# Mutating an antibody Fv against a phage tail assembly chaperone

The target was phage tail assembly chaperone protein E, also listed as 41 or 14.

Target sequence: MLSRESILAADDLPREEVSIPEWNGTVFVQTMTGTERDRLEAAYNKEPGKDFRARMAVATVCDETGKRLFSEKDILPLGTKSAAALDRILEVAMRLSAFTKKDVDALEGNSNASPSEDSASSSH

Starting Fv, with heavy chain (HC) and light chain (LC) each numbered sequentially: VH: EVTLKESGPALVKPTQTLTLTCTFSGFSFSFGRPGVGWIRQPPGKALEWLANIFFFDVKYYNPSLKNRLTISKDTSKNQVVLTMTNMDPVDTATYYCARLFGLAFDVWGQGTMVTVSS VL: DIQMTQSPSSLSASVGDRVTITCLASEDIKKYLAWYQQKPGKAPKLLIYAASKLQSGVPSRFSGSGSGTDYTLTISSLQPEDFATYYCQQSLSLPYTFGGGTKVEIK

The two are predicted to dock like this:
């Protein structure tokens, strides 16, 4: 049985090192927190597509420990950088989001609930 | 229950533009999951990935067909539309739409056969 | 692009046989691999995702294994309904690519 303490202490944000040849180096890309995702969706709904690549980088790019490298102040500067470099970050961010523990559990039905429960709760 | 169904013409003449619609139910787009993709299969041949679309209107195309493909979505109608220009008899195939979930196509439509001939 | 080479291209087997199908990726795909079954006139059906994870509703006689560039689908005891064509597909990088398929026929 999960507790408040075990949930809040869980390390549940996978990350991956990404080579960025345009910048001659690597960064890490991590999945978003619930707050980061809500913020990104809100910005997209307000102005669809505006600064999307930069906003994705702010929400996901981190160091090897998961500490974000960028904040909201960096959206405009990042928007001036290589689209190809930002697209490499976007591709990894989208792929990692597809393999969150919840998504894997929904496909397998592998949670503390039965597989049929996960399938029933997946309707929009 | 997740379902997808392809619709569009069964016969297209060379040089015409093909428009296919995928109507789905039982899920909606959300960030990073699920997505919808298009895959085709010429008669007796292997599967070929065409395109994907995701929540943020993020789109990916097979580079070998990139100049010919356009993918879009209408979330209010639960539809994804694929347009393919300059059809040729070699494009004769069954066209599938499928849900992309966990980086695999976990639910497929029944497919629609598109024949390209004069 | 990551090339997926499937072998054999076809095989003949009897009910009850153990069948092994191999998929070789042109570079490390880090277990981002799926296996599909397709019967004539039908859409493909997902069997295995993430190289080894069984999709819900798929019989346990199907299993996937492998890492790096070498991946295998195994059917431990072939059943009459398993005569079909099988495809692997990598999902590590775009474009997503499929193997050429392996047709499993009745001997």
């Amino acid at each position: 049985m999960l507790s408040r303490e075990s949930i809040l202490a869980a390390d549940d944000l996978p990350r991956e090192e990404v080579s960025i040849p345009e910048w001659n180096g690597t960064v890490f890309v991590q999945t978003m927190t619930g707050t980061e995702r809500d913020r990104l969706e809100a910005a997209y709904n307000k102005e669809p597509g505006k600064d999307f690549r930069a906003r994705m980088a702010v929400a996901t790019v981190c160091d090897e420990t998961g500490k974000r490298l960028f904040s909201e102040k960096d959206i405009l500067p990042l928007g001036t950088k290589s689209a190809a470099a930002l697209d490499r970050i976007l591709e990894v961010a989208m792929r990692l989001s597809a393999f969150t523990k919840k998504d894997v559990d929904a496909l397998e039905g592998n949670s503390n609930a039965s597989p049929s429960e996960d399938s029933a709760s997946s309707s929009h | 229950e997740v379902t997808l169904k392809e619709s569009g013409p069964a016969l297209v003449k060379p040089t015409q533009t093909l428009t296919l619609t995928c109507t789905f139910s039982g899920f909606s787009f959300s960030f990073g999951r699920p997505g919808v993709g298009w895959i085709r299969q010429p008669p007796g041949k292997a599967l070929e990935w065409l395109a994907n679309i995701f929540f943020f209107d993020v789109k990916y195309y097979n580079p070998s067909l990139k100049n010919r493909l356009t993918i879009s979505k209408d979330t209010s109608k639960n539809q994804v539309v694929l347009t393919m220009t300059n059809m040729d008899p070699v494009d004769t195939a069954t066209y599938y739409c499928a849900r992309l979930f966990g980086l695999a196509f976990d639910v497929w439509g029944q497919g629609t056969m598109v024949t390209v001939s004069s | 692009d990551i090339q997926m080479t499937q072998s054999p291209s076809s095989l003949s087997a009897s009910v009850g046989d153990r069948v092994t199908i191999t998929c070789l990726a042109s570079e490390d795909i880090k277990k981002y691999l799926a296996w599909y079954q397709q019967k004539p006139g039908k859409a493909p059906k997902l069997l295995i995702y993430a190289a080894s994870k069984l999709q819900s509703g798929v019989p346990s006689r199907f299993s996937g294994s492998g890492s790096g560039t070498d991946y295998t689908l195994t059917i431990s005891s072939l059943q009459p309904e398993d005569f079909a064509t099988y495809y692997c597909q990598q999902s590590l990088s775009l474009p997503y690519t499929f193997g050429g398929g392996t047709k499993v026929e009745i001997k």

Every structure and outcome here was computed, and nothing rests on a binding measurement.

## Around target Glu91 and Arg95

The first mutant, HC Tyr60→Phe / LC Lys30→Arg, was more likely to bind than the starting design, by the model. HC Tyr60 had only grazed target Leu90, Glu91 and Met94, whereas Phe, lacking the hydroxyl, packed against them. LC Lys30 had no stable partner, but Arg formed salt bridges with target Glu16 and Glu108, despite lying near the positive target Arg95.

The Fv shifted, bringing LC Leu94 onto target Glu91 and breaking hydrogen bonds from HC Arg33 and Gly102 to the target backbone. Either mutation could have supplied the gain, and both were carried forward as the running best.

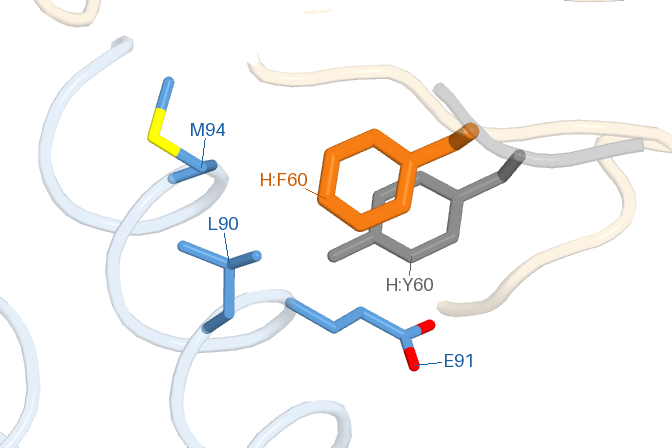
HC Tyr60→Phe beside target Leu90, Glu91 and Met94, with the old side chain gray, the new one orange and target residues blue. Dashes in these pictures mark polar contacts in a single prediction; the description keeps to bonds found in a majority of the models.

LC Lys53→Met / LC Leu92→Trp sharply reduced predicted binding and was dropped. LC Lys53 had brushed target Asp103 and Ala106, while LC Leu92 had rested against target Arg95 and hydrogen-bonded to it through its own backbone. The mutant could not be placed reliably on the target, leaving no new contacts to inspect. Trp may have been too bulky there, but the lost Lys could also have mattered.

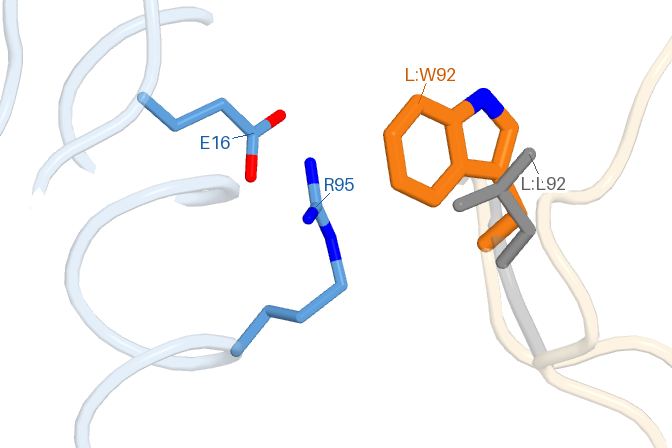
LC Leu92→Trp with target Glu16 and Arg95.

## CDR-H3 and its neighboring loops

With HC Gly102→Leu, predicted binding was essentially unchanged. Gly had scarcely reached target Ala98 and Phe99, and Leu supplied a hydrophobic side chain that lay against the Phe99 ring. As the Fv moved, however, HC Phe31 traded target Ser97 for Leu40, and LC Ala50 left target Leu107. Gains and losses may have cancelled, and the running best stayed as it was.

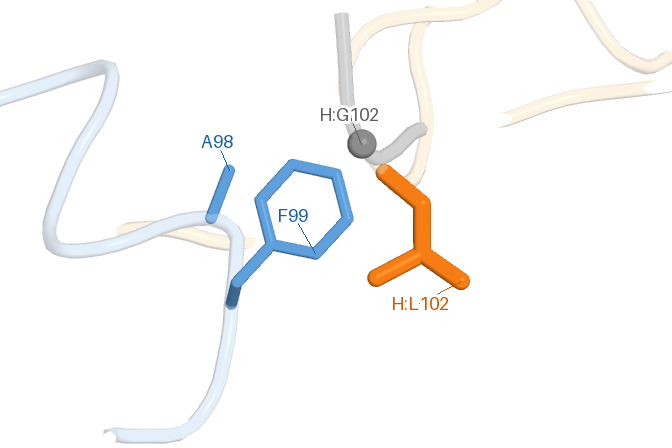
HC Gly102→Leu with target Ala98 and Phe99.

HC Phe55→Leu / HC Phe101→Tyr / HC Gly102→Leu was computed to be favorable and became the running best. HC Leu102 again met target Phe99. HC position 55 went from skimming target Arg37 and Glu41 to skimming only Arg37, and HC position 101 lost its faint contact with target Asp118.

In the shifted complex, HC Phe56 replaced HC Phe31 against target Arg37, while LC Lys31 and Ala50 came away from target Leu107. Since HC Leu102 alone had made little difference, the gain probably needed at least one of its companions, though the contacts did not show why.

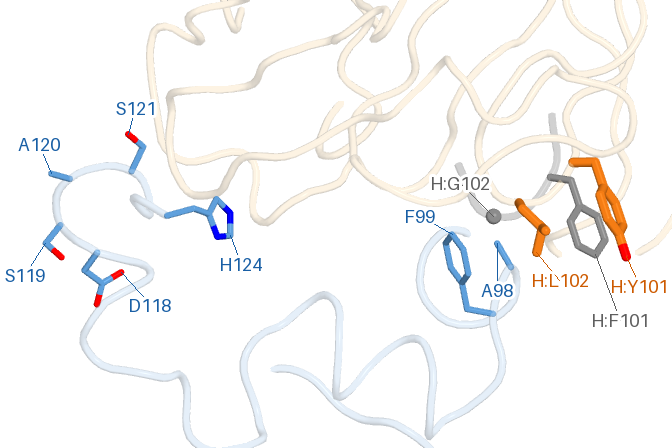
HC Gly102→Leu and HC Phe101→Tyr with target residues including Ala98, Phe99 and Asp118.

The mutant HC Phe60→Leu / HC Leu102→Ile / LC Lys53→His was far less likely to bind, by the model, and was not kept. HC Leu60 held on to target Leu90 but lost Glu91 and Met94. HC Ile102 still touched target Phe99, and LC His53 reached target Pro115, where Lys had made no lasting contact. The Fv also moved, returning LC Lys31 and Ala50 to target Leu107. Losing the broad ring at HC position 60 was a plausible cause, although that mutation was never tested alone.

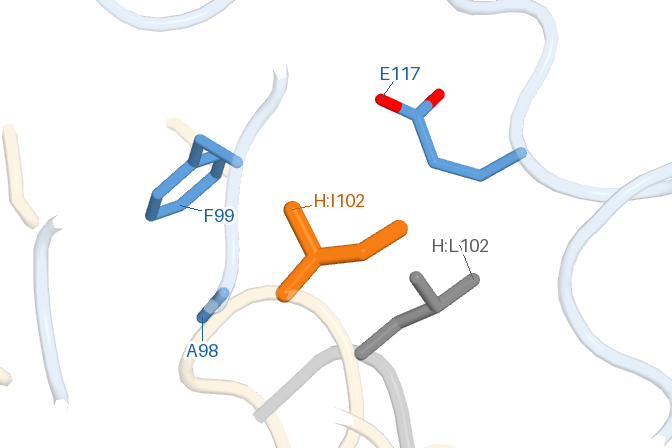
HC Leu102→Ile with target Ala98, Phe99 and Glu117.

## CDR-H2 and the patch around target Met94

Predicted binding was reduced by HC Phe54→Lys / HC Val58→Leu, so neither was retained. HC Lys54 lay against target Met94 as Phe had, and HC Leu58 kept Val's contacts with target Phe52, Leu90 and Met94. LC Lys31 gained target Leu107, but HC Phe56 lost target Arg37 and HC Phe60 lost target Glu91. A charge beside this hydrophobic patch may have been costly, or the longer Leu may have nudged its neighbors.

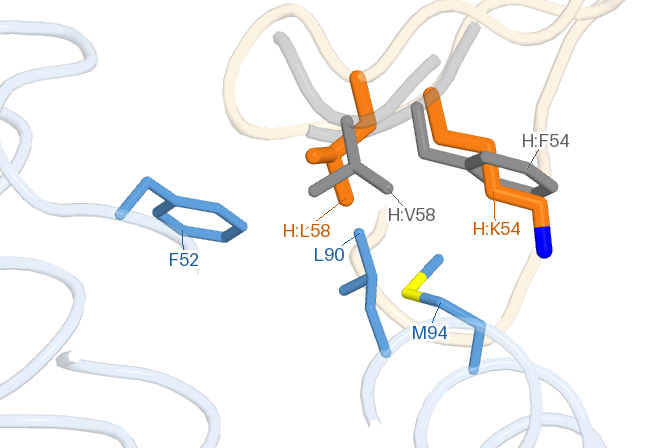
HC Val58→Leu and HC Phe54→Lys with target Phe52, Leu90 and Met94.

HC Val58→Tyr / LC Leu92→Phe was computed to be unfavorable and was set aside. HC Tyr58 added target Met56 to Val's partners, LC Phe92 engaged target Arg95 just as Leu had, and LC Lys31 picked up target Leu107. HC Phe56, however, lost target Arg37 and Phe52. As in the previous mutant, a larger residue at HC position 58 coincided with poorer packing by HC Phe56, which suggested crowding.

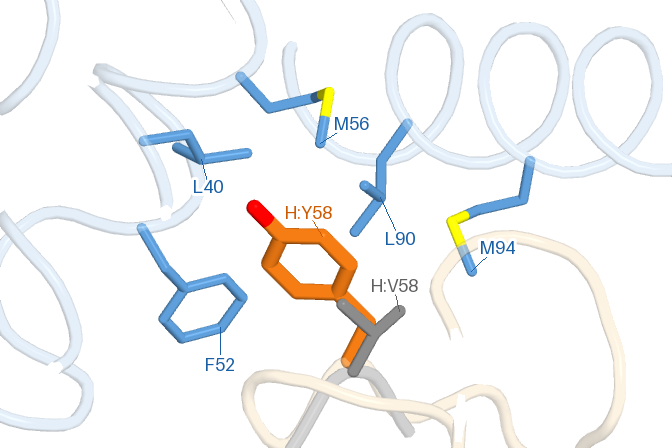
HC Val58→Tyr with target Leu40, Phe52, Met56, Leu90 and Met94.

HC Phe54→Trp improved predicted binding and joined the running best. Both rings packed against target Met94, but the larger indole may have covered the flexible, sulfur-containing side chain more fully. Elsewhere, HC Arg33 settled against target Phe99 and LC Lys31 against target Leu107. Because this mutation came alone, the gain could be assigned to it.

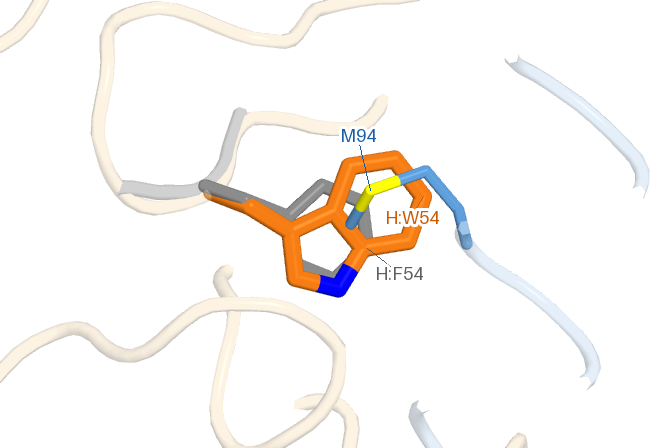
HC Phe54→Trp with target Met94.

## CDR-H1 and the surrounding contacts

The combination HC Gly32→Met / HC Trp54→Met / HC Phe60→Trp was computed to be strongly unfavorable and was discarded. HC Gly32 had made only glancing contact, whereas Met occupied target Met56, Met94 and Ser97. HC Phe31 lost exactly those partners and turned to target Arg37 and Leu40, as though displaced.

HC Met54 stayed on target Met94, HC Trp60 kept target Leu90 while exchanging Glu91 for Met94, and HC Arg33 gained a hydrogen bond to the backbone of target Ser97. Competition within CDR-H1 and removal of the ring at HC position 54 were plausible costs, but the mutations' effects could not be separated.

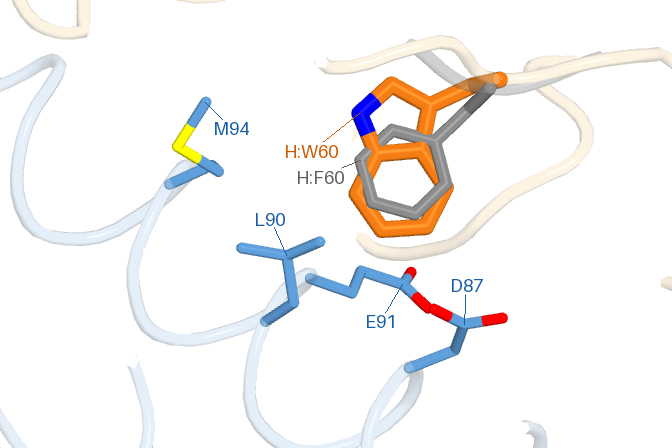
HC Phe60→Trp with target Asp87, Leu90, Glu91 and Met94.

HC Phe31→Leu was about as likely to bind as the running best, by the model, and was not adopted. Phe had touched target Met32, Met56, Met94 and Ser97, while Leu reached only Arg37 and Met94. HC Arg33 lost target Phe99, HC Phe56 lost target Arg37, and LC Ser56 gained target Ser121. A smaller hydrophobic side chain apparently sufficed here.

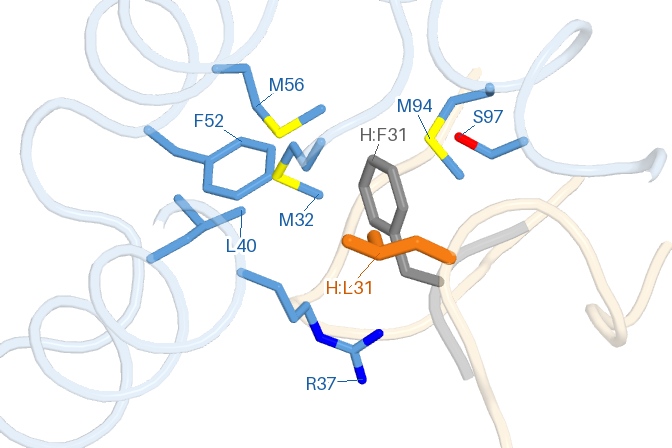
HC Phe31→Leu with target residues including Met32, Arg37, Met56, Met94 and Ser97.

After HC Leu55→Lys, predicted binding was little changed, and Leu remained. Leu had lightly touched target Arg37. Lys formed a salt bridge with target Glu41 but also put its positive charge near Arg37, so repulsion may have offset attraction. HC Arg33 also lost its contact with target Phe99.

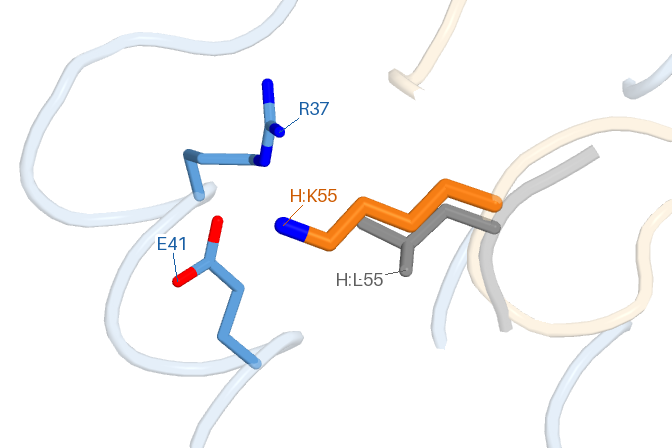
HC Leu55→Lys with target Arg37 and Glu41.

HC Pro34→Thr made the Fv more likely to bind, by the model, and was carried forward. Neither residue made a persistent contact with the target. HC Phe60 gained target Asp87, while HC Arg33 left target Phe99 and LC Lys31 left target Leu107. These changes did not clearly explain the result. Proline restricts the backbone, so replacing it may have let the loop settle more comfortably.

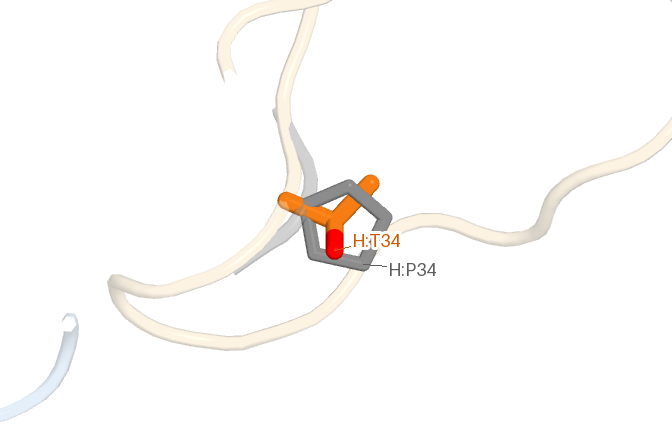
HC Pro34→Thr, with no target residue near enough to be drawn.

## CDR-L2 and target Leu107

LC Ala50→Leu left predicted binding roughly unchanged, and the running best kept Ala. Ala had only just reached target Leu107, whereas Leu packed against target Phe99, Leu107 and Pro115 as the Fv repositioned. The contacts did not reveal why this extra packing brought no benefit.

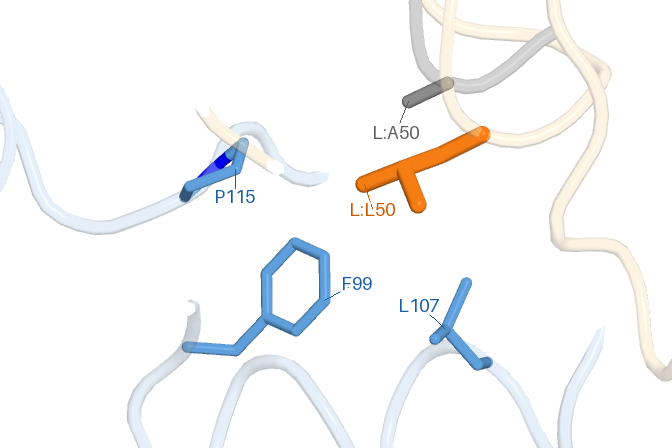
LC Ala50→Leu with target Phe99, Leu107 and Pro115.

## Target Phe52 and the backbone at Ser97

For HC Gly32→Ser / HC Val58→Tyr, predicted binding was greatly reduced, and neither mutation was kept. Where Gly had hardly touched the surface, HC Ser32 packed against target Met94 and Ser97 and hydrogen-bonded to the backbone of Ser97 and Ala98. HC Tyr58 retained Val's partners and added target Leu40, Met56 and a hydrogen bond to the Phe52 backbone.

HC Phe31 gained target Arg37 and LC Lys31 gained target Leu107, but HC Arg33 stopped packing against target Ala98. HC Phe56 lost target Arg37 and Phe52, just as in the earlier Tyr58 mutant. The enlarged side chains seemed to make their contacts at their neighbors' expense.

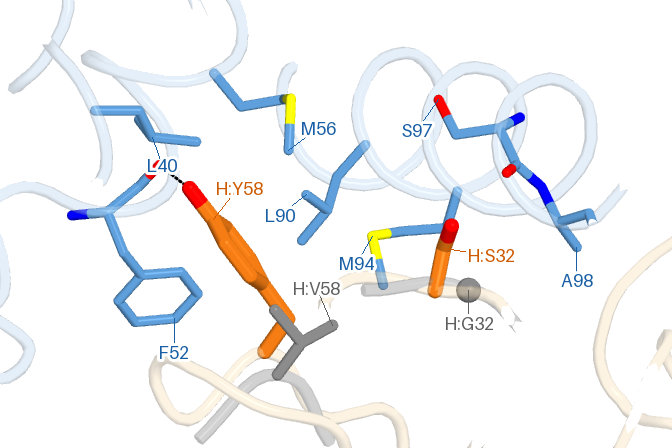
HC Val58→Tyr and HC Gly32→Ser with target residues including Phe52, Met56, Met94, Ser97 and Ala98.

## The whole interface

The best design overall carried HC Pro34→Thr / HC Phe54→Trp / HC Phe55→Leu / HC Tyr60→Phe / HC Phe101→Tyr / HC Gly102→Leu / LC Lys30→Arg. It was far more likely to bind than the starting Fv, by the model, and its interface was predicted with confidence.

Final sequence: VH: EVTLKESGPALVKPTQTLTLTCTFSGFSFSFGRTGVGWIRQPPGKALEWLANIWLFDVKFYNPSLKNRLTISKDTSKNQVVLTMTNMDPVDTATYYCARLYLLAFDVWGQGTMVTVSS VL: DIQMTQSPSSLSASVGDRVTITCLASEDIRKYLAWYQQKPGKAPKLLIYAASKLQSGVPSRFSGSGSGTDYTLTISSLQPEDFATYYCQQSLSLPYTFGGGTKVEIK

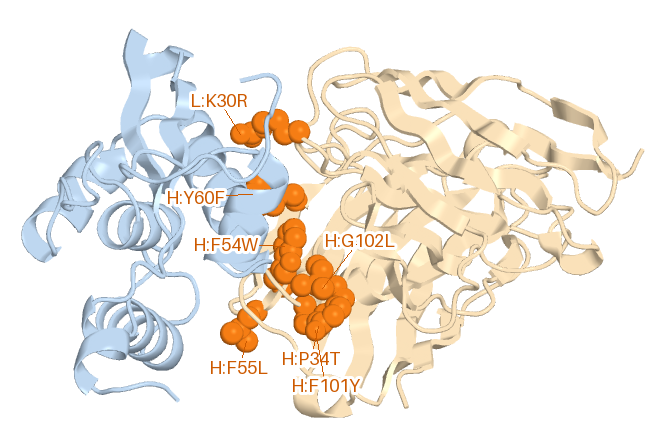
The final complex, with the target pale blue, the Fv pale orange and side chains that differ from the start as orange spheres.

The predictions favored a hydrophobic CDR-H2 over target Phe52, Leu90 and Met94: Trp at HC position 54, compact Val at 58 and Phe at 60. Alongside them, HC Phe56 spanned target Arg37, Leu40, Glu41, Tyr44 and Phe52, and HC Asp57 hydrogen-bonded to target Tyr44. In CDR-H1, they accepted Phe or Leu at position 31 and preferred Thr to Pro at 34.

Around target Arg95 and Phe99, the favored design used nonpolar HC Leu102 and Leu103, together with LC Tyr32 and Leu92, which both packed and hydrogen-bonded. LC Leu94 held target Glu91, and positive LC Arg30 paired with target Glu16 and Glu108.

The predictions disfavored mutants that enlarged HC Gly32, HC Val58 or LC Leu92, removed the ring at HC position 54, or replaced HC Phe60 with Leu or Trp. Both mutants altering LC Lys53 also fared poorly. All of these came in combinations, so individual blame remained uncertain. Overall, the model favored covering the hydrophobic patch while leaving neighboring side chains room, and extra contacts alone did not ensure better predicted binding.